# Fitting a nanobody to the aromatic face of a SunI-like protein

A phenylalanine sits in a loop of our target, a sublancin immunity protein SunI-like PH domain-containing protein from Bacillaceae. With several aromatic neighbours, it forms the site for a 121-residue nanobody. All structures and binding outcomes here come from computation, and none from experiment.

Target sequence: MFEVRVKHTGRTIKIRWQFFKVDIPAEDILDIYQDETYGGGPADAVRIGFPSATTDRIVMKTTKETYILFTTSPATILATLRK

Starting nanobody: QVQLVESGGGLVQAGGSLRLSCTASGYTISTAVLAWYRQAPGKERELVAAISHEGDTDYADSVKGRFTISRDNTKNTVSLQMDSLKPEDTAVYYCNAFWDNKVRNRLDEFWGQGTQVTVSS

The two are predicted to dock like this:
């Protein structure tokens, strides 16, 4: 019900969660990876989604912000982000 | 200046009930996504219940049928009714809120300080 949605339009990555939406230029992306370690990302990262026992963390580092996406479908999200 | 304050925690016998409340100041909850988390000693913090700005709810499997999240936008409050309490429900319970900061194009996240719930067997 509370899943993060991602689209990649070639030039723009669109992130949607509930009422929240953010568009990130694809050229601003520095790194994308699944966080499999205990500890998480930077303290000031923009967290999107609810962490739970069934969610995984995808870290998106950009020139302006670091985003952390919480998802139950990490492979799908990664494939979308890495187009 | 956004502040979330939990109340209603305490000591209760197994099988009993508690109602937690979380009151927001500095922002209105009518546009927020709200949740309750809990953390027992030595364990990771876990999502217990969530409620969307439109009133849709979701629950952890361990509390389904026993806990009910609700929101009262006129009182700027989110609540968690906890029935049929078990010793494994013992934890610090935290209120959590996400607001859309359209001015900064960010999702702002806020946490309360927590309230202790202790369920004795």
């Amino acid at each position: 019900m509370f899943e993060v949605r991602v689209k990649h339009t070639g030039r723009t990555i669109k992130i949607r969660w509930q009422f929240f939406k953010v568009d990130i230029p694809a050229e601003d992306i520095l790194d994308i990876y699944q966080d499999e370690t205990y500890g998480g990302g930077p303290a000031d990262a923009v967290r999107i989604g609810f962490p739970s026992a069934t969610t995984d963390r995808i870290v998106m580092k950009t020139t302006k912000e670091t985003y952390i996406l919480f998802t139950t479908s990490p492979a799908t999200i990664l494939a979308t982000l890495r187009k | 200046q956004v502040q979330l304050v939990e109340s209603g925690g305490g000591l209760v016998q197994a099988g009993g009930s508690l109602r937690l409340s979380c009151t927001a100041s500095g922002y209105t909850i009518s546009t927020a996504v709200l949740a309750w988390y809990r953390q027992a000693p030595g364990k990771e913090r876990e999502l217990v219940a969530a409620i969307s700005h439109e009133g849709d709810t979701d629950y952890a499997d361990s509390v389904k049928g026993r806990f009910t999240i609700s929101r009262d936008n006129t009182k700027n409050t989110v609540s968690l009714q906890m029935d049929s309490l078990k010793p494994e429900d013992t934890a610090v319970y935290y209120c959590n809120a996400f607001w859309d900061n359209k001015v900064r194009n960010r999702l702002d996240e806020f946490w309360g300080q927590g309230t202790q719930v202790t369920v004795s067997s």

Numbering runs sequentially along each chain and follows no antibody scheme. That phenylalanine is target Phe50, initially surrounded by binder Val33 and Ala35 in CDR1, Ala50 in CDR2, Phe98 in CDR3, and framework Tyr37 and Leu47. Each trial makes replacements in the parent sequence, meaning the best design so far.

## The aromatic patch and its rim

Q: In trial 1, does A35K/D56F/D58N outperform the parent sequence at binding?

A: No, it is predicted to underperform. In the parent, Ala35 rests on target Phe50, while CDR2 Asp56 and Asp58 meet target Met1 and Phe2, respectively. The variant has no reliable pose. Burying a lysine beside Phe50 may be costly, but the replacements are not tested separately.

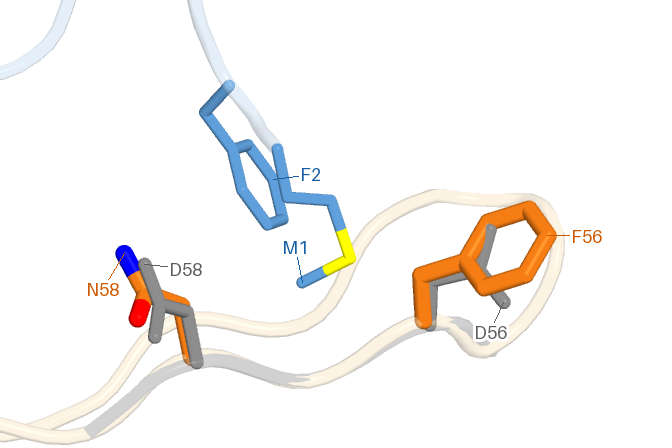
D58N and D56F are laid onto the parent pose near target Met1 and Phe2, with old side chains gray, new ones orange and target residues blue. Throughout, dashed lines are the polar contacts of just the one model drawn; a bond that most other predictions lack is treated as absent in the text.

Q: In trial 2, which binds more tightly, L34F/N96G/D100L or the parent sequence?

A: The parent, by prediction. Its Leu34 in CDR1 has no consistent target contact, while in CDR3 Asn96 grazes target Phe50 and Asp100 lies against target Phe19. The variant cannot be placed with confidence, so any loosening of CDR3 by glycine is conjecture.

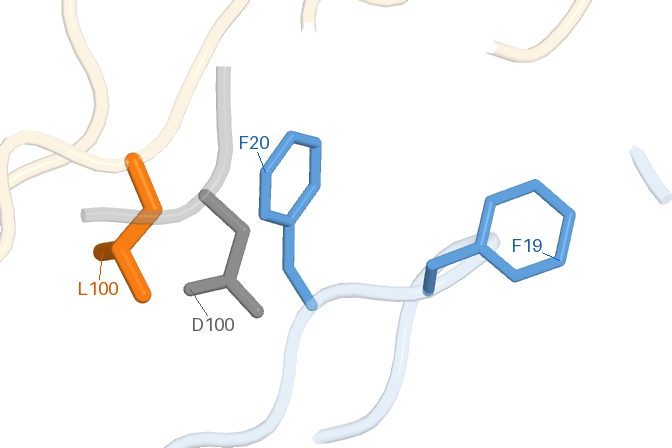
D100L is shown beside target Phe19 and Phe20.

Q: Does I51T/S52T/L107F, trial 3, help or harm binding?

A: It harms predicted binding. In the parent's CDR2, Ile51 brushes target Phe2 and Ser52 sits against it. Binder Leu107 in CDR3 nestles among target Trp17, Phe19, Phe20 and Ile48. A rigid ring may fit this hydrophobic pocket poorly, though the variant's pose is too uncertain to tell.

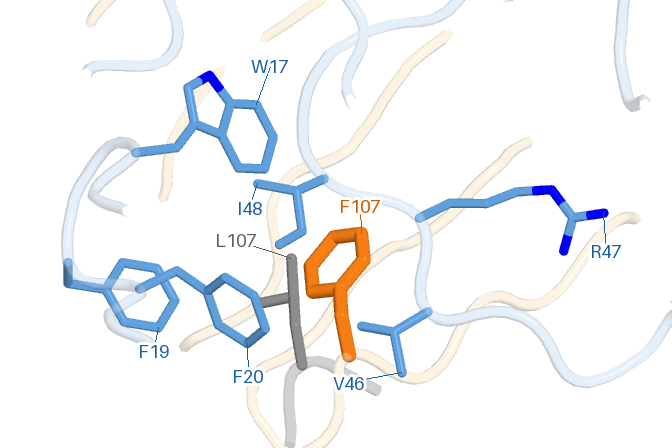
L107F is shown among target Trp17, Phe19, Phe20 and Ile48.

Q: In trial 4, does V33N/L34K/A50P outperform the parent sequence?

A: No, it is expected to bind less well, and its placement is unresolved. Binder Val33 touches target Phe2, Trp17, Gln18, Phe19 and Phe50; binder Ala50 shares Phe2 and Phe50, while Leu34 has no steady partner. Asparagine may be too polar for this patch, and lysine or proline could disturb the nanobody's fold.

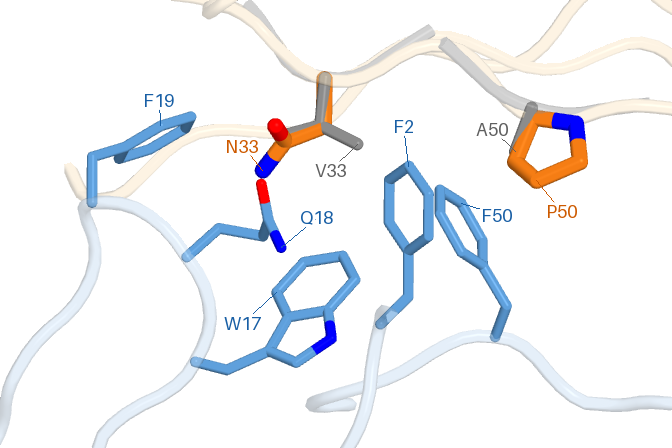
V33N and A50P are laid onto the parent pose near target Phe2, Trp17, Phe19 and Phe50.

Q: Compare A35W, trial 5, with the parent sequence: which binds more tightly?

A: The parent is predicted to. Binder Ala35 meets target Phe50 with only a methyl group, and tryptophan leaves no dependable pose. Since this replacement comes alone, a reasonable inference is that the position lacks room for a large side chain, which also fits the earlier lysine.

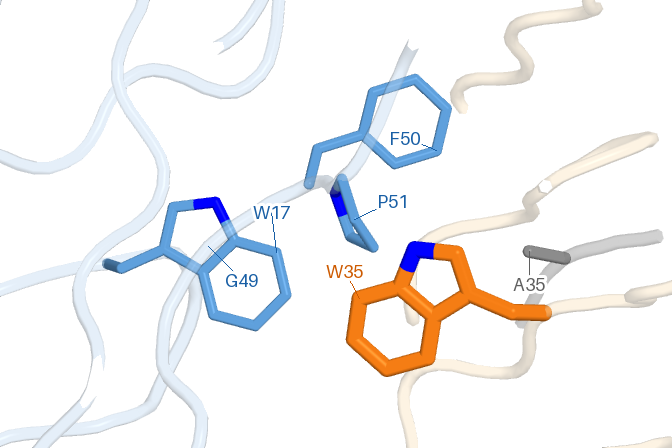
A35W is shown with target Trp17, Gly49, Phe50 and Pro51.

Q: Plainly, does A50Y in trial 6 help or harm?

A: It harms computed binding. Binder Ala50 lies against target Phe2 and Phe50, and the tyrosine variant finds no convincing position. Aromatic rings can stack well, but only given space, and space is probably scarce here. The starting nanobody remains the parent.

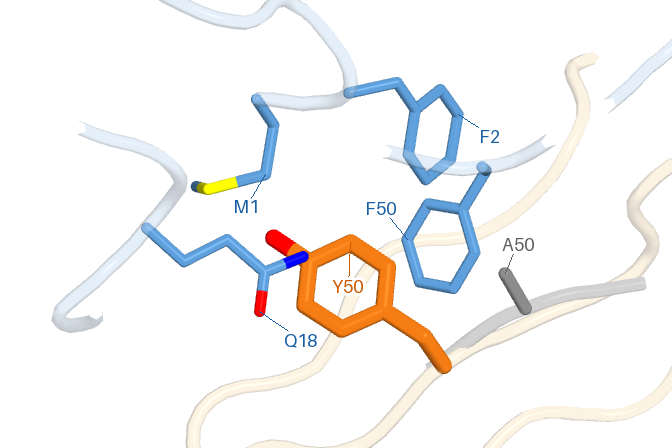
A50Y is shown with target Met1, Phe2, Gln18 and Phe50.

Q: In trial 7, does V33A/F98L/D100N outperform the parent sequence?

A: Yes, by a large predicted margin, and it becomes the parent. Binder Ala33 keeps only target Trp17 and Phe50 of valine's partners, and Leu98 touches both as phenylalanine does. Binder Asn100 merely skims target Phe19 and Phe20. Elsewhere, binder Arg106 gains a hydrogen bond to the backbone of target Ala45, while binder Leu47 leaves Phe50. Repacking the centre or removing a charge beside Phe19 may improve the fit, but no single replacement can take the credit.

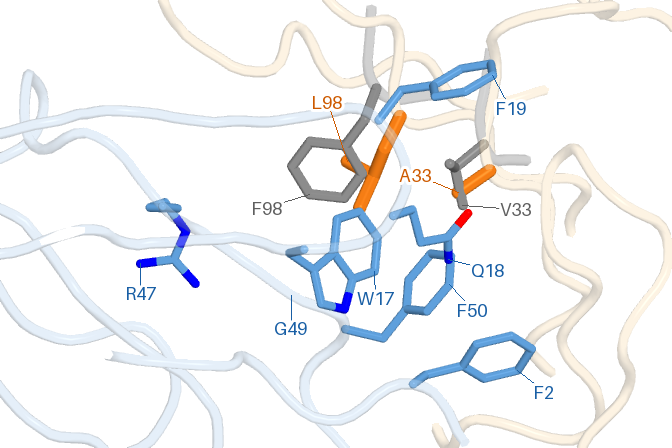
V33A and F98L are shown with target Phe2, Trp17, Phe19 and Phe50.

## CDR2 and CDR3 around target Phe2 and Phe19

Q: In trial 8, which binds more tightly, S52Q or the parent sequence?

A: The parent, by a wide computed margin. Binder Ser52 sits close against target Phe2, and with glutamine the complex has no trustworthy arrangement. The longer side chain probably crowds the ring.

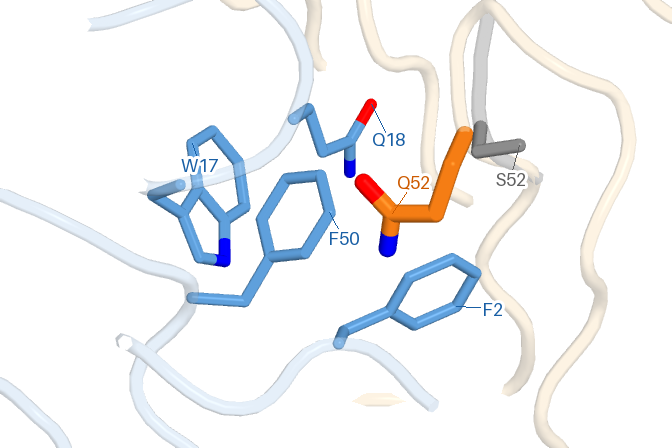
S52Q is laid onto the parent pose near target Phe2, Trp17, Gln18 and Phe50.

Q: Does W99F, trial 9, help or harm binding?

A: It helps predicted binding and is carried forward. Neither tryptophan nor phenylalanine at this CDR3 position steadily touches the target, so the contacts do not explain the gain.

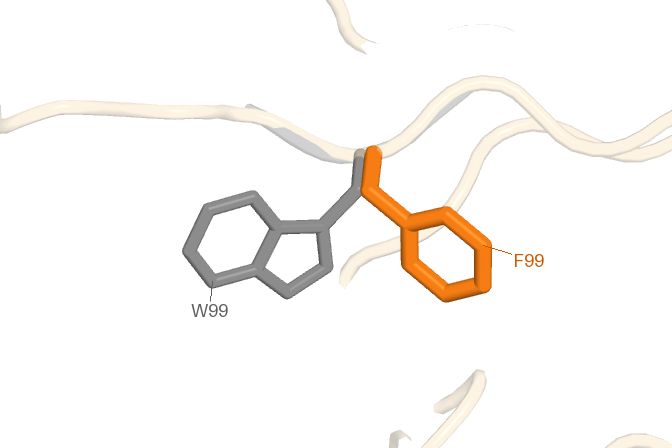
W99F is shown with no target residue close enough to draw.

Q: In trial 10, does T31S/N100Y outperform the parent sequence?

A: No, its predicted binding is far worse. CDR1 position 31 grazes target Phe19 either way. Binder Asn100 by now rests on Phe19, and tyrosine adds target Phe20. Binder Leu47 regains target Phe50, and binder Glu109 forms a salt bridge with target Arg47. However, binder Tyr37 and Arg106 lose their hydrogen bonds to the backbones of target Pro51 and Ala45. Those losses may outweigh the added contacts.

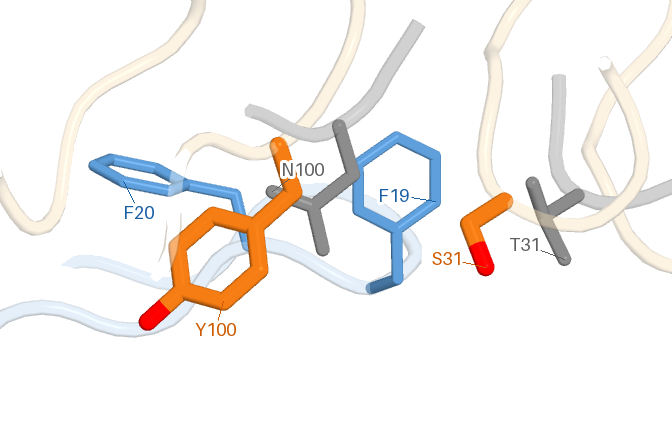
N100Y and T31S are shown beside target Phe19 and Phe20.

Q: Compare A33K/S52V/E109Q, trial 11, with the parent sequence: which binds more tightly?

A: The parent is strongly favored by prediction. Its Ala33 contacts target Trp17, Phe19 and Phe50, its Ser52 meets target Phe2, and its Glu109 in CDR3 brushes target Arg47 and Pro51. The variant cannot be positioned reliably. A lysine charge among the rings is a plausible cause, though valine could also crowd Phe2.

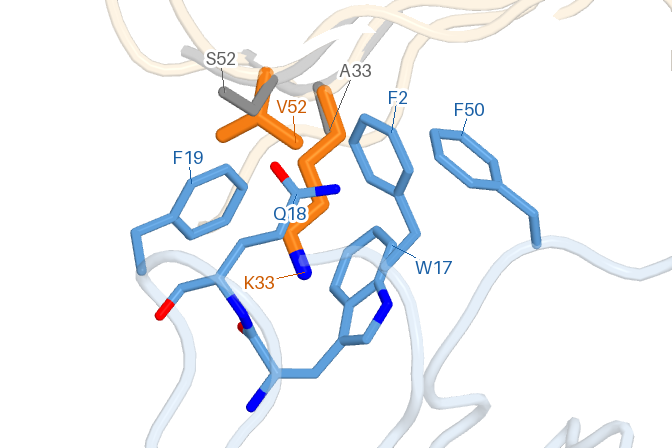
A33K and S52V are laid onto the parent pose near target Phe2, Trp17, Phe19 and Phe50.

Q: Does D56M/N96W/L107V in trial 12 help or harm?

A: It greatly harms modelled binding and leaves the pose in doubt. In the parent, Asp56 only skims target Met1 and Phe2, Asn96 skims target Phe50, and Leu107 presses on target Trp17, Phe19 and Phe20. Tryptophan may overfill the space by Phe50 while valine underfills the pocket.

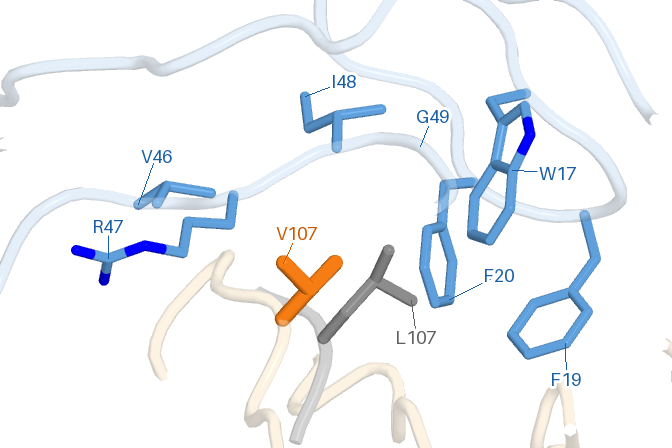
L107V is shown among target Trp17, Phe19, Phe20 and Ile48.

Q: In trial 13, does T31S/D56R/L107I outperform the parent sequence?

A: Yes, it is predicted to bind better, and all three replacements are kept. Binder Ser31 still grazes target Phe19, while Arg56 lies against target Phe2, which aspartate hardly reaches. Binder Ile107 keeps leucine's aromatic partners and restores contact with target Ile48.

Binder His53 also gains packing and a backbone hydrogen bond with target Gln18, and binder Asn100 bonds to the backbone of Phe19, although binder Ala33 loses touch with that residue. Isoleucine's shape and arginine's affinity for rings may both contribute to the prediction.

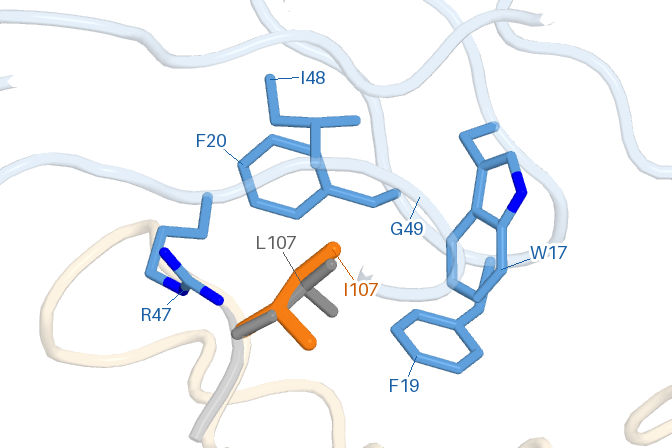
L107I is shown among target Trp17, Phe19, Phe20 and Ile48.

## The centre of the patch and the target's N-terminus

Q: In trial 14, which binds more tightly, D58Y/L98I/N100Y or the parent sequence?

A: The parent, and the predicted gap is large. Its Asp58 meets target Met1 and Phe2, its Leu98 meets target Trp17 and Phe50, and its Asn100 hydrogen-bonds to the backbone of target Phe19. No clear pose emerges for the variant. Tyr100 now appears in two much poorer designs, which casts suspicion on it without isolating it.

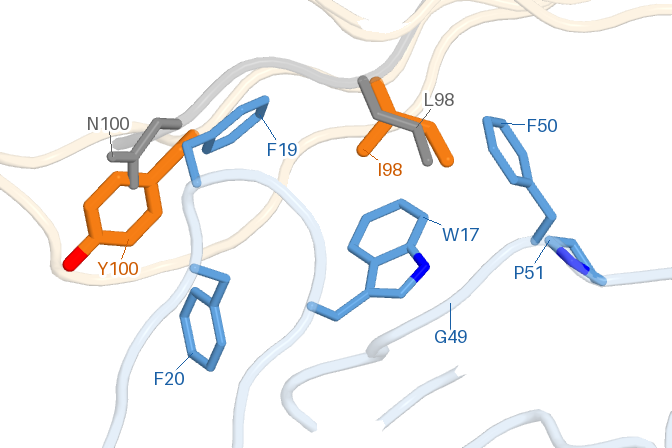
L98I and N100Y are shown with target Trp17, Phe19, Phe20 and Phe50.

Q: Plainly, does A33I/D58F in trial 15 help or harm?

A: It helps computed binding, and the pair joins the parent sequence. Binder Ile33 adds target Gln18 and Phe19 to alanine's partners, Trp17 and Phe50. Binder Phe58 meets target Met1 and Phe2, as aspartate does, but with a nonpolar ring.

Binder Tyr37 now touches target Ser52, and binder Leu47 makes a backbone hydrogen bond with it. In exchange, binder Ala35 leaves target Phe50, binder Ala50 leaves target Phe2, and Tyr37 loses its bond to target Pro51. Better hydrophobic matching may explain the gain, whichever replacement supplies it.

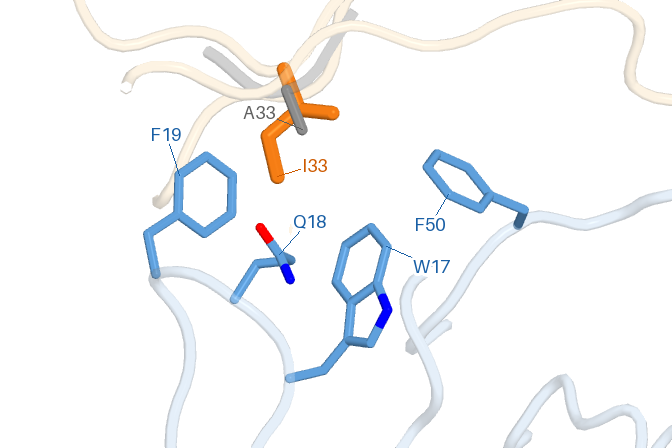
A33I is shown with target Trp17, Gln18, Phe19 and Phe50.

## The CDR3 pocket and its surroundings

Q: In trial 16, does R106K/I107V outperform the parent sequence?

A: No, it is predicted to fall far short. Binder Arg106 hydrogen-bonds to the backbones of target Asp44 and Ala45, rests on target Val46 and forms a salt bridge with target Glu65. Lysine keeps only Val46, suggesting that charge alone cannot stand in for arginine's broad guanidinium group.

Binder Val107 keeps target Phe19 and Phe20 but loses Trp17 and Ile48. Although binder Ala50 regains target Phe2, binder Tyr37 leaves target Pro51 and Ser52, and binder Arg45 loses its backbone bond with target Ala53. Conservative replacements can thus alter contacts well beyond their own.

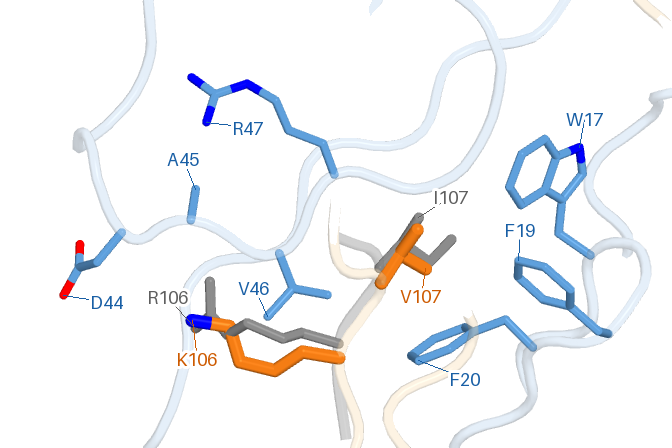
I107V and R106K are shown with target Trp17, Phe19, Phe20, Asp44, Ala45 and Val46.

Q: Compare S52I/R106K/I107M, trial 17, with the parent sequence: which binds more tightly?

A: The parent is expected to bind far more tightly. The replacements affect binder Ser52 against target Phe2, Arg106 with its salt bridge to target Glu65, and Ile107 in the hydrophobic pocket. The variant's geometry is uncertain, but crowding at Phe2 and losing arginine's bonds would both agree with earlier trials.

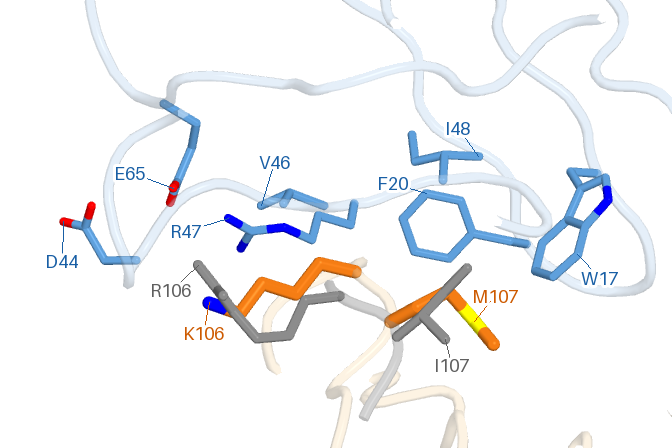
I107M and R106K are shown with target Trp17, Phe20, Asp44, Ile48 and Glu65.

Q: Does A50Y/L98Q/I107Q in trial 18 help or harm?

A: It severely harms predicted binding, with no credible pose. Binder Ala50 touches target Phe50, Leu98 covers target Trp17 and Phe50, and Ile107 fills the pocket. Tyrosine at binder position 50 is already unfavorable alone in trial 6, and the glutamines probably add the cost of burying polar amides.

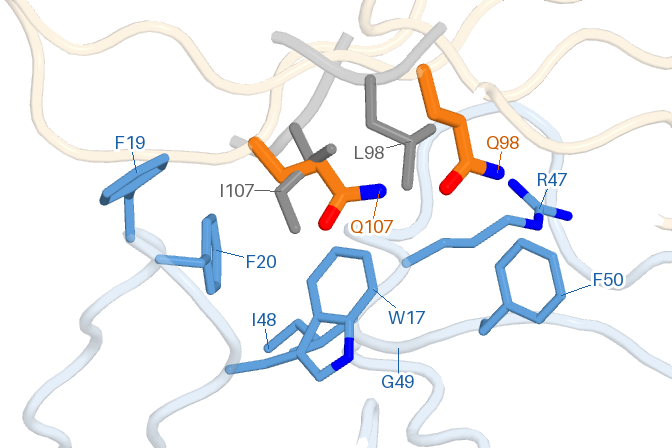
I107Q and L98Q are shown with target Trp17, Phe19, Phe20, Ile48 and Phe50.

Q: In trial 19, does A50V/H53M/N105W outperform the parent sequence?

A: No, its computed binding is far poorer. In the parent's CDR2, Ala50 meets target Phe50 and His53 meets target Phe19, while Asn105 in CDR3 brushes target Phe20 and Val46. The variant's placement is unclear. Even valine may be too large at binder position 50, though either other replacement could be responsible.

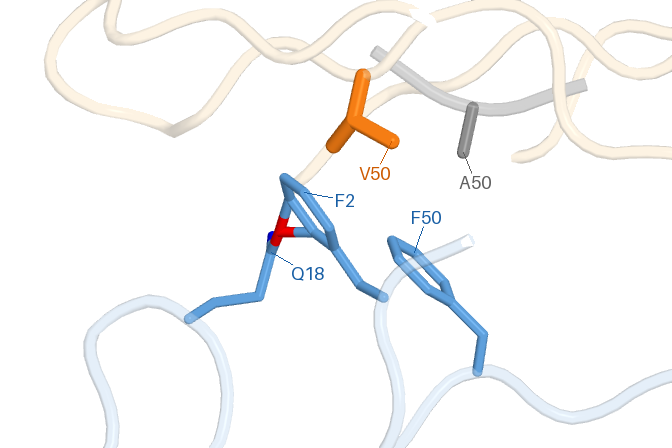
A50V is shown with target Phe2, Gln18 and Phe50.

## The whole interface

The best design is the one from trial 15, predicted to bind far better than the start and modelled with a confident interface. Relative to the start, it carries T31S/V33I/D56R/D58F/F98L/W99F/D100N/L107I.

Final nanobody: QVQLVESGGGLVQAGGSLRLSCTASGYTISSAILAWYRQAPGKERELVAAISHEGRTFYADSVKGRFTISRDNTKNTVSLQMDSLKPEDTAVYYCNALFNNKVRNRIDEFWGQGTQVTVSS

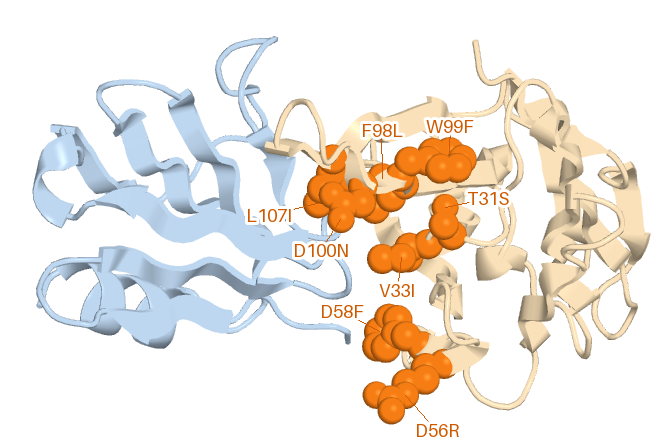
The whole final complex is shown with the target pale blue, the binder pale orange and side chains that differ from the start as orange spheres.

For this target, the predictions favor aliphatic side chains against the central rings. Binder Ile33 and Leu98 cover target Trp17 and Phe50, and binder Ile107 fills the pocket of target Trp17, Phe19, Phe20 and Ile48. Alanine also serves at position 33. At the rim, the favored design sets Arg56 and Phe58 against target Phe2, although neither is tested alone. Binder Phe99 is preferred to tryptophan for no visible reason.

The predictions also favor polar anchors around this core. Binder Arg106 engages target Asp44, Ala45 and Glu65, binder Asn100 bonds to the backbone of target Phe19, and binder Glu109 pairs with target Arg47. The framework takes part too, with its Tyr37, Arg45 and Leu47 holding the target loop from Phe50 to Ala53.

The clearest thing to avoid is bulk at binder positions 35, 50 and 52, where single replacements each weaken predicted binding. With less certainty, because they come in combinations, the predictions also disfavor asparagine or lysine at binder position 33, tyrosine at 100, lysine at 106, and valine, phenylalanine, methionine or glutamine at 107.